Designing a minibinder against a Pseudomonas tremae integrase

The target is an integrase from Pseudomonas tremae, possibly just one domain of it.

Target sequence: MRTVAPSALDVMIALHACDIATDYAIHMGIRSGASIIMCSPCCHKQIRQQIQSPALLKPMLQYGLHMGQQAEMVTDSLRALLLEACGYETKVFEFISLEHTNKNKMILAVKCAEPVNPDLLIARIQELKTFYGISEQCLETLLRADGFIG

Starting binder: MIVEELLPIIEEAKSREELIERLLAYASGFPHPAAIVGLRHNGEIVFYYYDDDGRRIREEVVVRR

The two are predicted to dock like this:
């Protein structure tokens, strides 16, 4: 019965989770009261399929690599803002491992003693979604369904 | 193997800051395939398995040493 809240978590770690699986893991961490949420997302298909960039950016985005980097930045920024709206302080960064493994991008979220006003963060989330023509981001959908955000 | 790598980190960390740092170092070098892991307050390590559309399929609890 996974609709019933599980035992409380201290830490949730999601590594190389495919697309929206990252969002489900983050949501579970939030719902379970995790004080530390740590993820290294693998791909960003949900947002990439929705993004409509302004024509001004066409010269930059004509390359598939840059389109993918934009989707990554937008997706992970939305995830970080949503985590902040839920009372976490976030960092997004890269590590270079000694073994040179790929997938070094990390989102670290730590429960914050003095969280930012959620209303301001929700407004920023909506502005970013409107700018890029994004209608749905999985973590946001899960949080609204559970009432963690309005 | 993941349990064997995580247990020393959890047991040896002397502060929350050290725990975060060591977990980040572990995660930055993490090999494939994907892993979704919960650390419970009671010391249990939980693995979560998701299908390709991101829906959770099952969880597996590993008892802490």
């Amino acid at each position: 019965m996974r609709t019933v809240a599980p035992s409380a978590l201290d830490v949730m770690i999601a590594l190389h989770a495919c697309d929206i699986a990252t969002d489900y893991a983050i949501h579970m961490g939030i719902r379970s009261g995790a004080s530390i949420i740590m993820c290294s997302p693998c791909c960003h298909k949900q947002i990439r399929q929705q993004i409509q960039s302004p024509a001004l950016l066409k010269p930059m985005l004509q390359y598939g690599l840059h389109m993918g980097q934009q989707a990554e930045m937008v997706t992970d920024s939305l995830r970080a803002l949503l985590l902040e709206a839920c009372g976490y302080e976030t960092k997004v960064f890269e590590f270079i491992s000694l073994e040179h493994t790929n997938k070094n991008k990390m989102i670290l979220a730590v429960k914050c003693a003095e969280p930012v006003n959620p209303d301001l963060l929700i407004a920023r989330i909506q502005e970013l979604k409107t700018f890029y023509g994004i209608s749905e981001q999985c973590l946001e959908t899960l949080l609204r369904a559970d009432g963690f955000i309005g | 193997m993941i349990v064997e790598e995580l247990l020393p980190i959890i047991e040896e960390a002397k502060s929350r800051e050290e725990l975060i740092e060591r977990l980040l170092a572990y995660a930055s070098g993490f090999p494939h395939p994907a892993a979704i892991v919960g650390l419970r307050h009671n010391g249990e390590i939980v693995f979560y398995y998701y299908d390709d559309d991101g829906r959770r399929i099952r969880e597996e609890v590993v008892v802490r040493r």

Every structure and outcome here is a computer prediction, and none has been measured.

Q: Round 1 gives the binder asparagine in place of Leu24 and phenylalanine in place of Tyr50. Leu24, on helix 2, packs against target Met38, Phe93 and Met106, while Tyr50, on strand 2, meets target Tyr24. Would this help or hurt?

A: Hurt, the prediction says, and the starting binder remains the parent sequence. No reliable complex emerges. A polar amide probably suits that greasy patch poorly, though either mutation could be responsible.

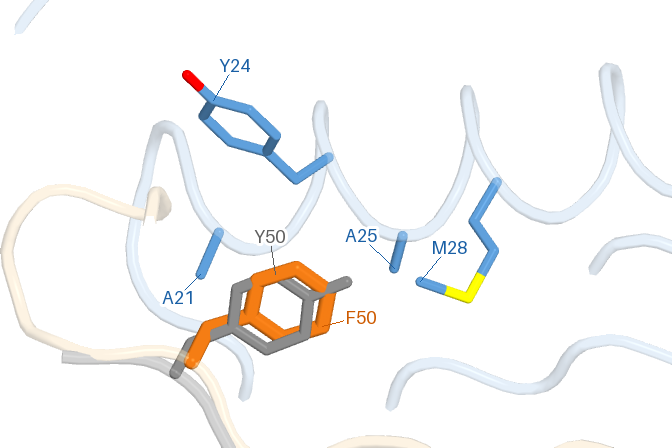
Phenylalanine in place of binder Tyr50 near target Tyr24, with the old side chain gray, the new one orange and target residues blue. Only one of the repeated predictions is pictured each time, with dashes for its possible hydrogen bonds; the text counts only contacts that most of the models share.

Q: Round 2 tries phenylalanine in place of Tyr26, which has no steady contact, and alanine in place of Ser28, which rests on target Phe95. Both are on helix 2. Is binding tightened or loosened?

A: Tightened greatly, by the look of the model, and this becomes the parent sequence. Phe26 grazes target Leu15, Ala28 keeps Phe95, and binder Leu23 gains target Val11. Each mutation removes a hydroxyl, which may ease packing on a nonpolar surface, but the modest contact changes hardly explain so large a gain.

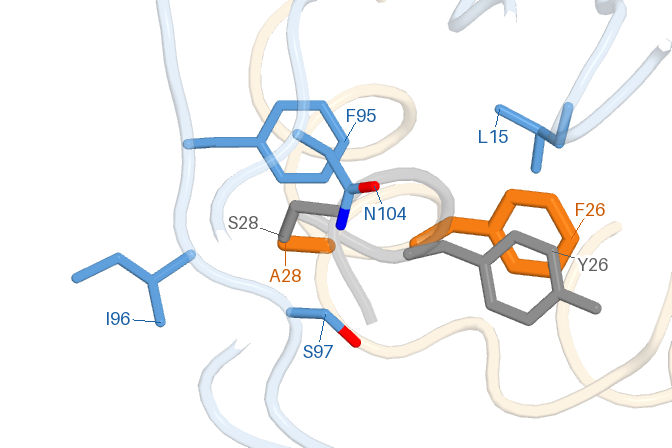
Phenylalanine and alanine in place of binder Tyr26 and Ser28, near target Leu15 and Phe95.

Q: Round 3 has glutamine in place of Arg16, now only brushing target Ile36 and Val110, and arginine in place of Ala28, against target Phe95. Would it bind more weakly than the parent sequence, or more strongly?

A: Probably neither; the predictions are roughly equal, so both mutations are dropped. Gln16 packs on target Ile36. Arg28 keeps Phe95, adds Leu98 and hydrogen-bonds through backbone atoms to Ser97 and Leu98. Position 28 apparently has room for a long side chain.

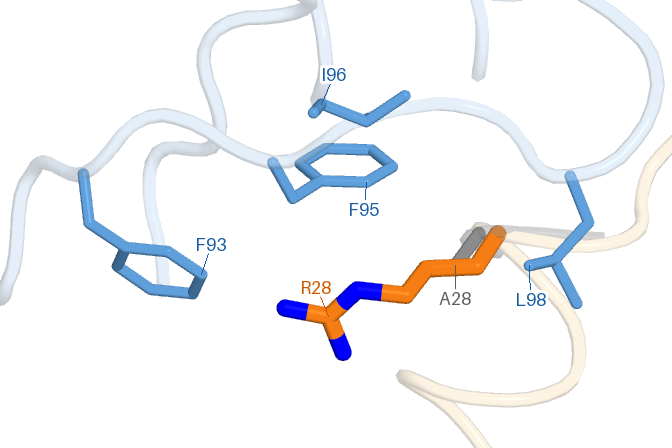
Arginine in place of binder Ala28, near target Phe95 and Leu98.

Q: Round 4 puts histidine in place of Leu23, aspartate in place of Ala35 and histidine in place of Arg40. Leu23, on helix 2, covers target Val11, Ile13 and Met38. On strand 1, Ala35 pairs its backbone with target Leu15, and Arg40 skims target Ala8, Leu9 and Asp10. A stronger or weaker candidate?

A: Much weaker, it seems from the prediction, with no trustworthy pose. Polar groups at 23 and 35 may be costly to bury.

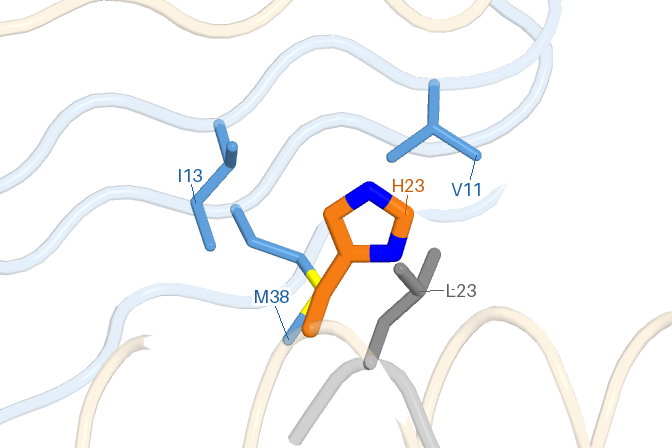
Histidine in place of binder Leu23, near target Val11, Ile13 and Met38.

Q: Round 5 uses phenylalanine in place of both Leu24, on target Met38, Phe93 and Met106, and Ile36, which reaches from strand 1 to target Ala14, Ala17 and Ala25. Help or hurt?

A: A large predicted hurt. Phe24 trades Phe93 for target Ile13, Leu15 and Phe95, and Phe36 adds target Ala21. But binder Ile20 and Leu23 lose contacts, and Ala35 loses its backbone bond. The rings may wedge the partners out of alignment.

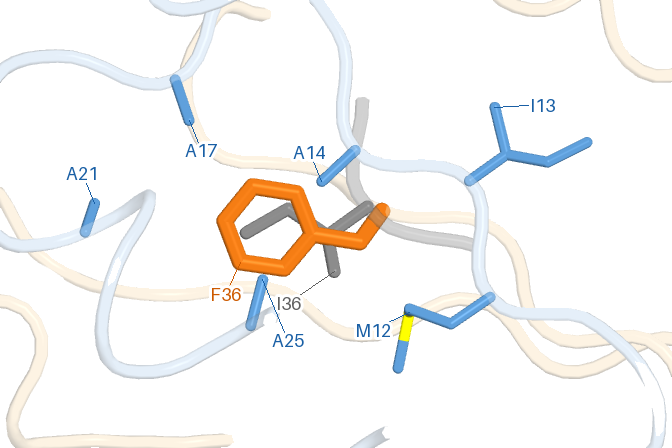
Phenylalanine in place of binder Ile36, near target Ala14, Ala17, Ala21 and Ala25.

Q: Round 6 brings histidine in place of Phe30, phenylalanine in place of Val37 and tyrosine in place of Arg40. Phe30 lies in a loop against target Leu15 and His16, Val37 is backbone-bonded to target Ile13, and Arg40 skims target Ala8 through Asp10. Tighter or looser?

A: Far looser, as modelled. Phe37 keeps its bond and packs on Ile13, and Tyr40 meets Leu9. However, His30 retains only Leu15, and binder Ala34 also lets go of His16. A disturbed loop might outweigh the added packing.

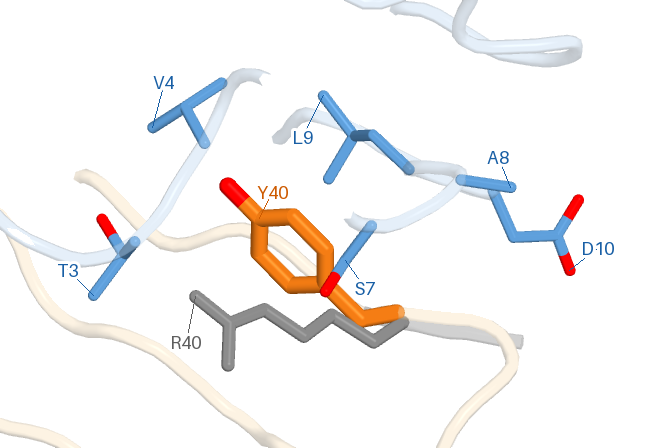
Tyrosine in place of binder Arg40, near target Ala8, Leu9 and Asp10.

Q: Round 7 tests proline in place of Arg16, at the fringe of target Ile36 and Val110, and tyrosine in place of Phe30, on target Leu15 and His16. Weaker than the parent sequence, or stronger?

A: Roughly equal in predicted binding, and the parent sequence stays. Pro16 has no lasting contact, while Tyr30 holds both partners. Arg16 looks dispensable, and position 30 seems to accept either ring.

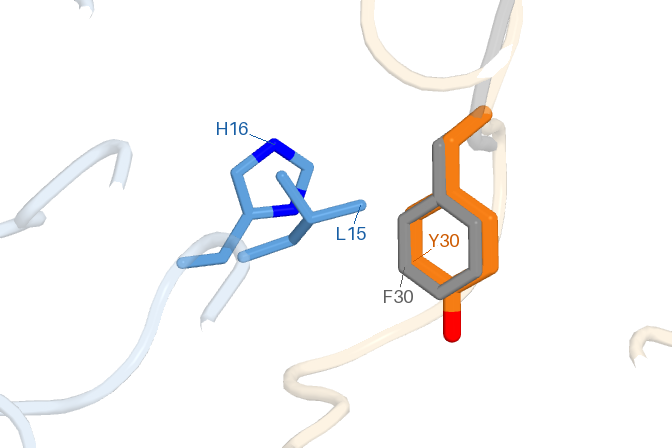
Tyrosine in place of binder Phe30, near target Leu15 and His16.

Q: Round 8 has isoleucine in place of that same Phe30, and tyrosine in place of its loop neighbor Pro31, which just reaches target Glu99. A stronger or weaker candidate?

A: Weaker, the model suggests. Tyr31 packs on Glu99, but Ile30 loses steady contact and binder Ala27 slips off target Leu15. Isoleucine may lack the ring's reach, and removing proline could relax the loop.

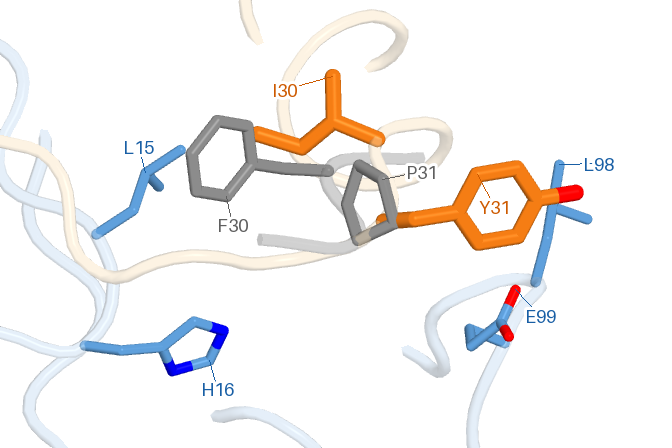
Isoleucine and tyrosine in place of binder Phe30 and Pro31, near target Leu15, His16 and Glu99.

Q: Round 9 puts asparagine in place of His32, a loop residue grazing target His16, and alanine in place of Val37, backbone partner of target Ile13. Help or hurt?

A: Hurt badly, in a prediction that finds no convincing complex. Alanine can make the same backbone bond, so the contacts offer little explanation. It does favor strands less than valine, which could unsettle the pairing.

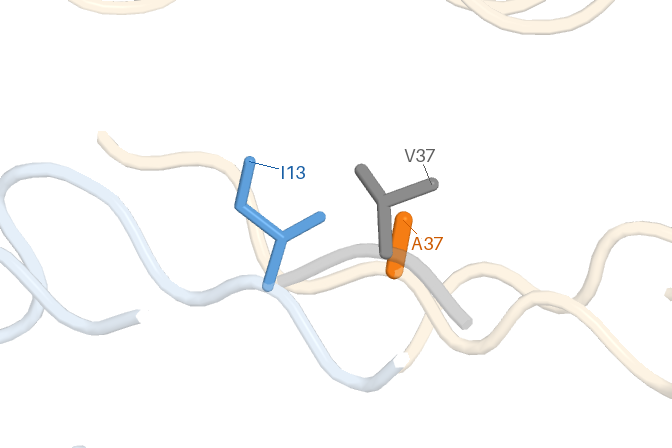
Alanine in place of binder Val37, near target Ile13.

Q: Round 10 tries tyrosine in place of Ala34, in the loop against target His16, and tryptophan in place of Tyr48, on strand 2 against target Met12 and Met28. Is binding tightened or loosened?

A: Loosened considerably, by the computed result. All those contacts survive, and Trp48 adds target Leu9. Crowding is possible, but the contacts do not account for the drop.

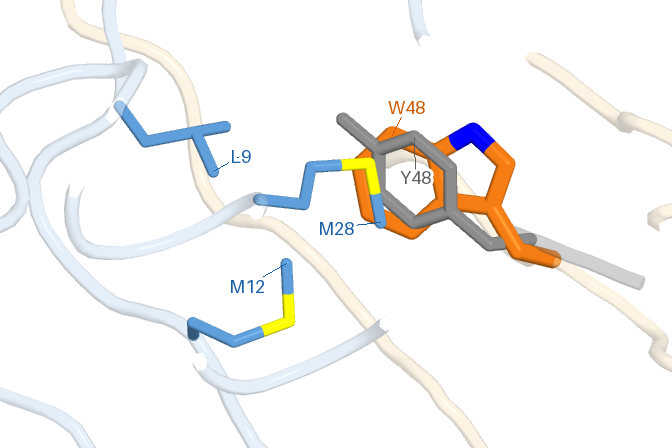
Tryptophan in place of binder Tyr48, near target Leu9, Met12 and Met28.

Q: Round 11 combines serine in place of Ala35, leucine in place of Ile36 and glutamate in place of Asp53. Ala35 bonds to target Leu15, Ile36 covers target Ala14, Ala17 and Ala25, and Asp53, in a loop, brushes target Ile20. Weaker or stronger?

A: Much weaker, most likely, as predicted. Ser35 loses the backbone bond, Leu36 only skims target Ile13 and Ala14, and binder Ala34 leaves target His16. Glu53 still brushes Ile20. This end of strand 1 may depend on isoleucine's shape and strand preference.

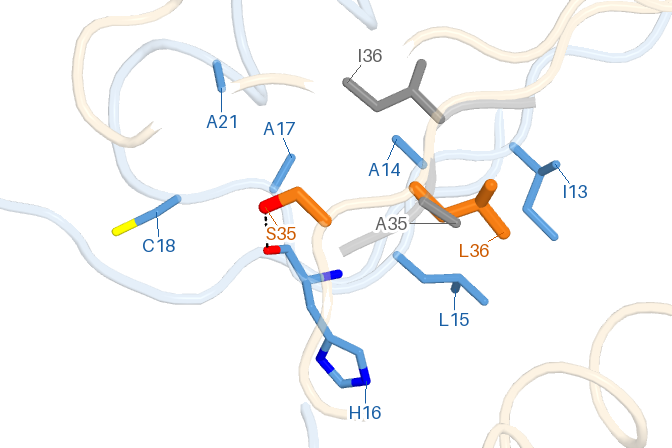
Serine and leucine in place of binder Ala35 and Ile36, near target Ile13, Ala14 and Leu15.

Q: Round 12 has glycine in place of Leu19, lightly touching target Asp10, Val11 and Ile36 from helix 2, and isoleucine in place of Leu39. From strand 1, Leu39 backbone-bonds to target Asp10 and Val11 and packs on the latter. A stronger or weaker candidate?

A: Weaker, it appears in the model. Ile39 preserves those contacts, while Gly19 holds none steadily. Glycine's flexibility may destabilize the helix.

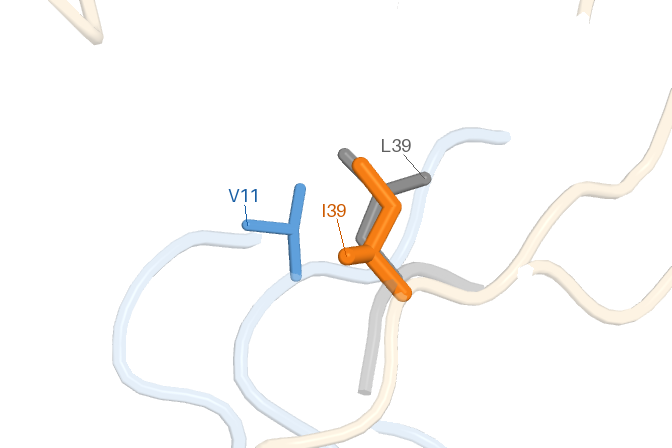
Isoleucine in place of binder Leu39, near target Val11.

Q: Round 13 pairs phenylalanine in place of Leu24, on target Met38, Phe93 and Met106, with isoleucine in place of Phe30, on target Leu15 and His16. Help or hurt?

A: It is predicted to hurt a great deal. Phe24 again spreads toward target Ile13, Leu15 and Phe95, and Ile30 only grazes His16. Binder Ile20 shifts from target Ile36 and Leu108 to Val11. The echo of round 5 suggests that a ring at 24 displaces the helix.

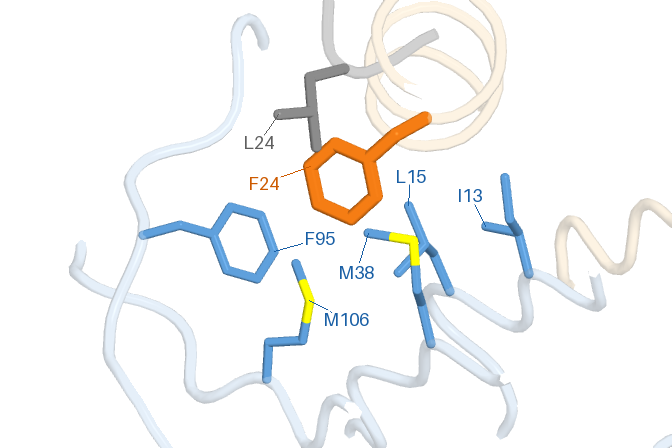
Phenylalanine in place of binder Leu24 near target Ile13, Leu15, Met38, Phe95 and Met106, with the old binder laid onto the new pose.

Q: Round 14 puts arginine in place of Ala27, phenylalanine in place of Ala34 and proline in place of Tyr50. Ala27, on helix 2, contacts target Leu15, Ala34 meets target His16, and Tyr50 now skims target Ala21. Tighter or looser?

A: Far looser, going by the prediction, with no dependable pose. Either enlarged side chain might clash, and proline, lacking a backbone NH, could break strand 2.

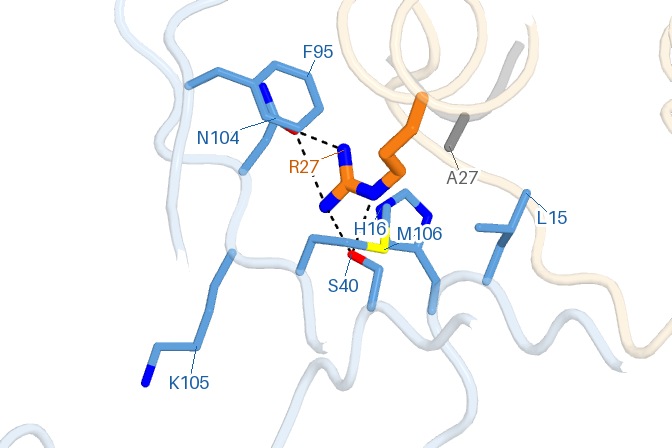
Arginine in place of binder Ala27, near target Leu15, Phe95 and Met106.

Q: Round 15 uses phenylalanine in place of both Ile20, on helix 2 against target Ile36 and Leu108, and Tyr48, against target Met12 and Met28. Weaker than the parent sequence, or stronger?

A: Much weaker is the expectation, and the binder cannot be placed with confidence. A ring may overfill the site at 20, though the lost hydroxyl at 48 could also matter.

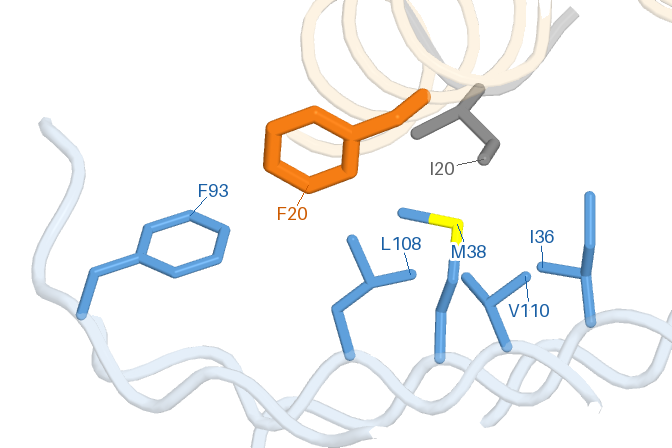
Phenylalanine in place of binder Ile20, near target Ile36 and Leu108.

Q: Round 16 brings proline in place of Ala34, leucine in place of His41 and tryptophan in place of Tyr50. Ala34 and His41, in the loops flanking strand 1, touch target His16 and Asp10 respectively, and Tyr50 skims target Ala21. A stronger or weaker candidate?

A: Stronger, the model indicates, and all three enter the parent sequence. Pro34 keeps His16, Leu41 adds a backbone hydrogen bond to Asp10, and Trp50 packs on Ala21. Binder Leu39 gains target Ile13, and Arg40 bonds to target Ala8's backbone. A stiffer loop, better strand anchoring and a broader ring could each contribute.

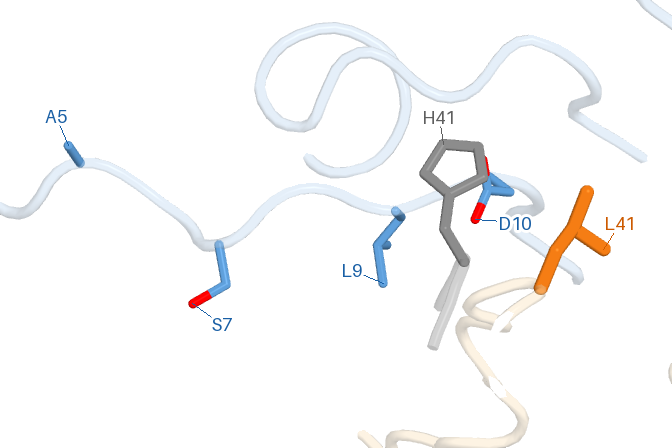
Leucine in place of binder His41, near target Leu9 and Asp10.

Q: Round 17 tries leucine in place of Phe26, grazing target Leu15, and phenylalanine in place of Leu39, which backbone-bonds to target Asp10 and Val11 and packs on Val11 and Ile13. Help or hurt?

A: Hurt, as computed, so the parent sequence stands. Leu26 has no stable contact, and Phe39 keeps the bonds but loses Ile13. Binder Leu23 shifts from Val11 to Ile13, hinting that the ring disturbs the packing between helix and strand.

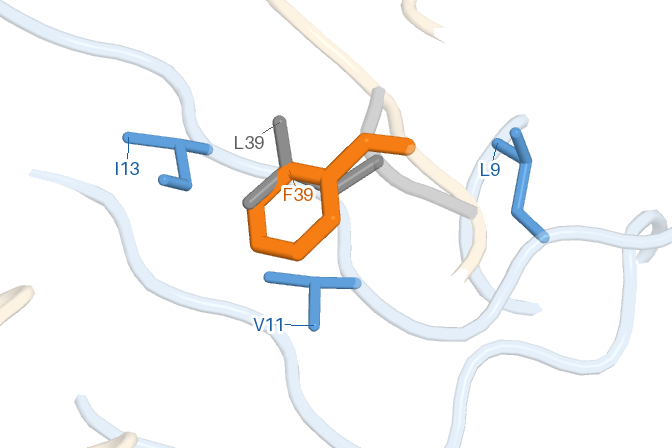
Phenylalanine in place of binder Leu39, near target Val11 and Ile13.

The best design comes from round 16 and carries Phe26, Ala28, Pro34, Leu41 and Trp50. It is predicted to bind far better than the start, with a confidently modelled interface.

Final binder: MIVEELLPIIEEAKSREELIERLLAFAAGFPHPPAIVGLRLNGEIVFYYWDDDGRRIREEVVVRR

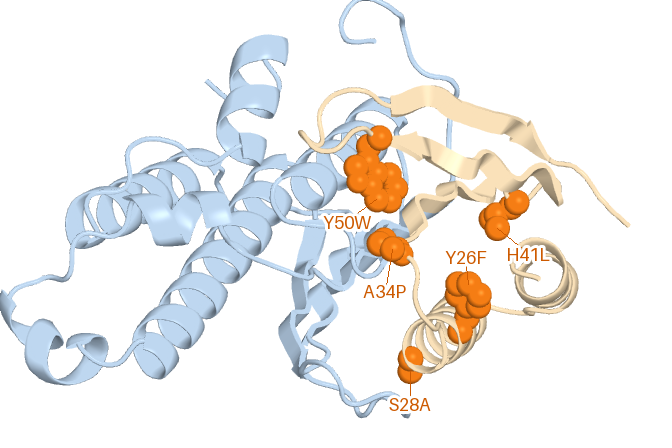
The final complex, with the target pale blue, the binder pale orange and side chains that differ from the start as orange spheres.

Since mutations always came in groups, the preferences of single positions are inferences. The predictions favor a binder strand whose residues 35, 37 and 39 pair with the target's backbone between Asp10 and Leu15, with Ile36 fitted against the target's alanines. Beside it, they favor aliphatic side chains on helix 2: Ile20, Leu23 and Leu24 over the hydrophobic patch around target Met38, and a small Ala27 against target Leu15.

Around that core, they favor phenylalanine at binder position 26, phenylalanine or tyrosine at 30, and Tyr48 over target Met12 and Met28, along with the trio of Pro34, Leu41 and Trp50. Binder positions 16 and 28 look permissive. They disfavor designs with polar residues at 23, 24 or 35, bulky rings at 20, 24, 34, 36 or 39, or substitutions likely to weaken the helix or strands, even when these come with extra contacts.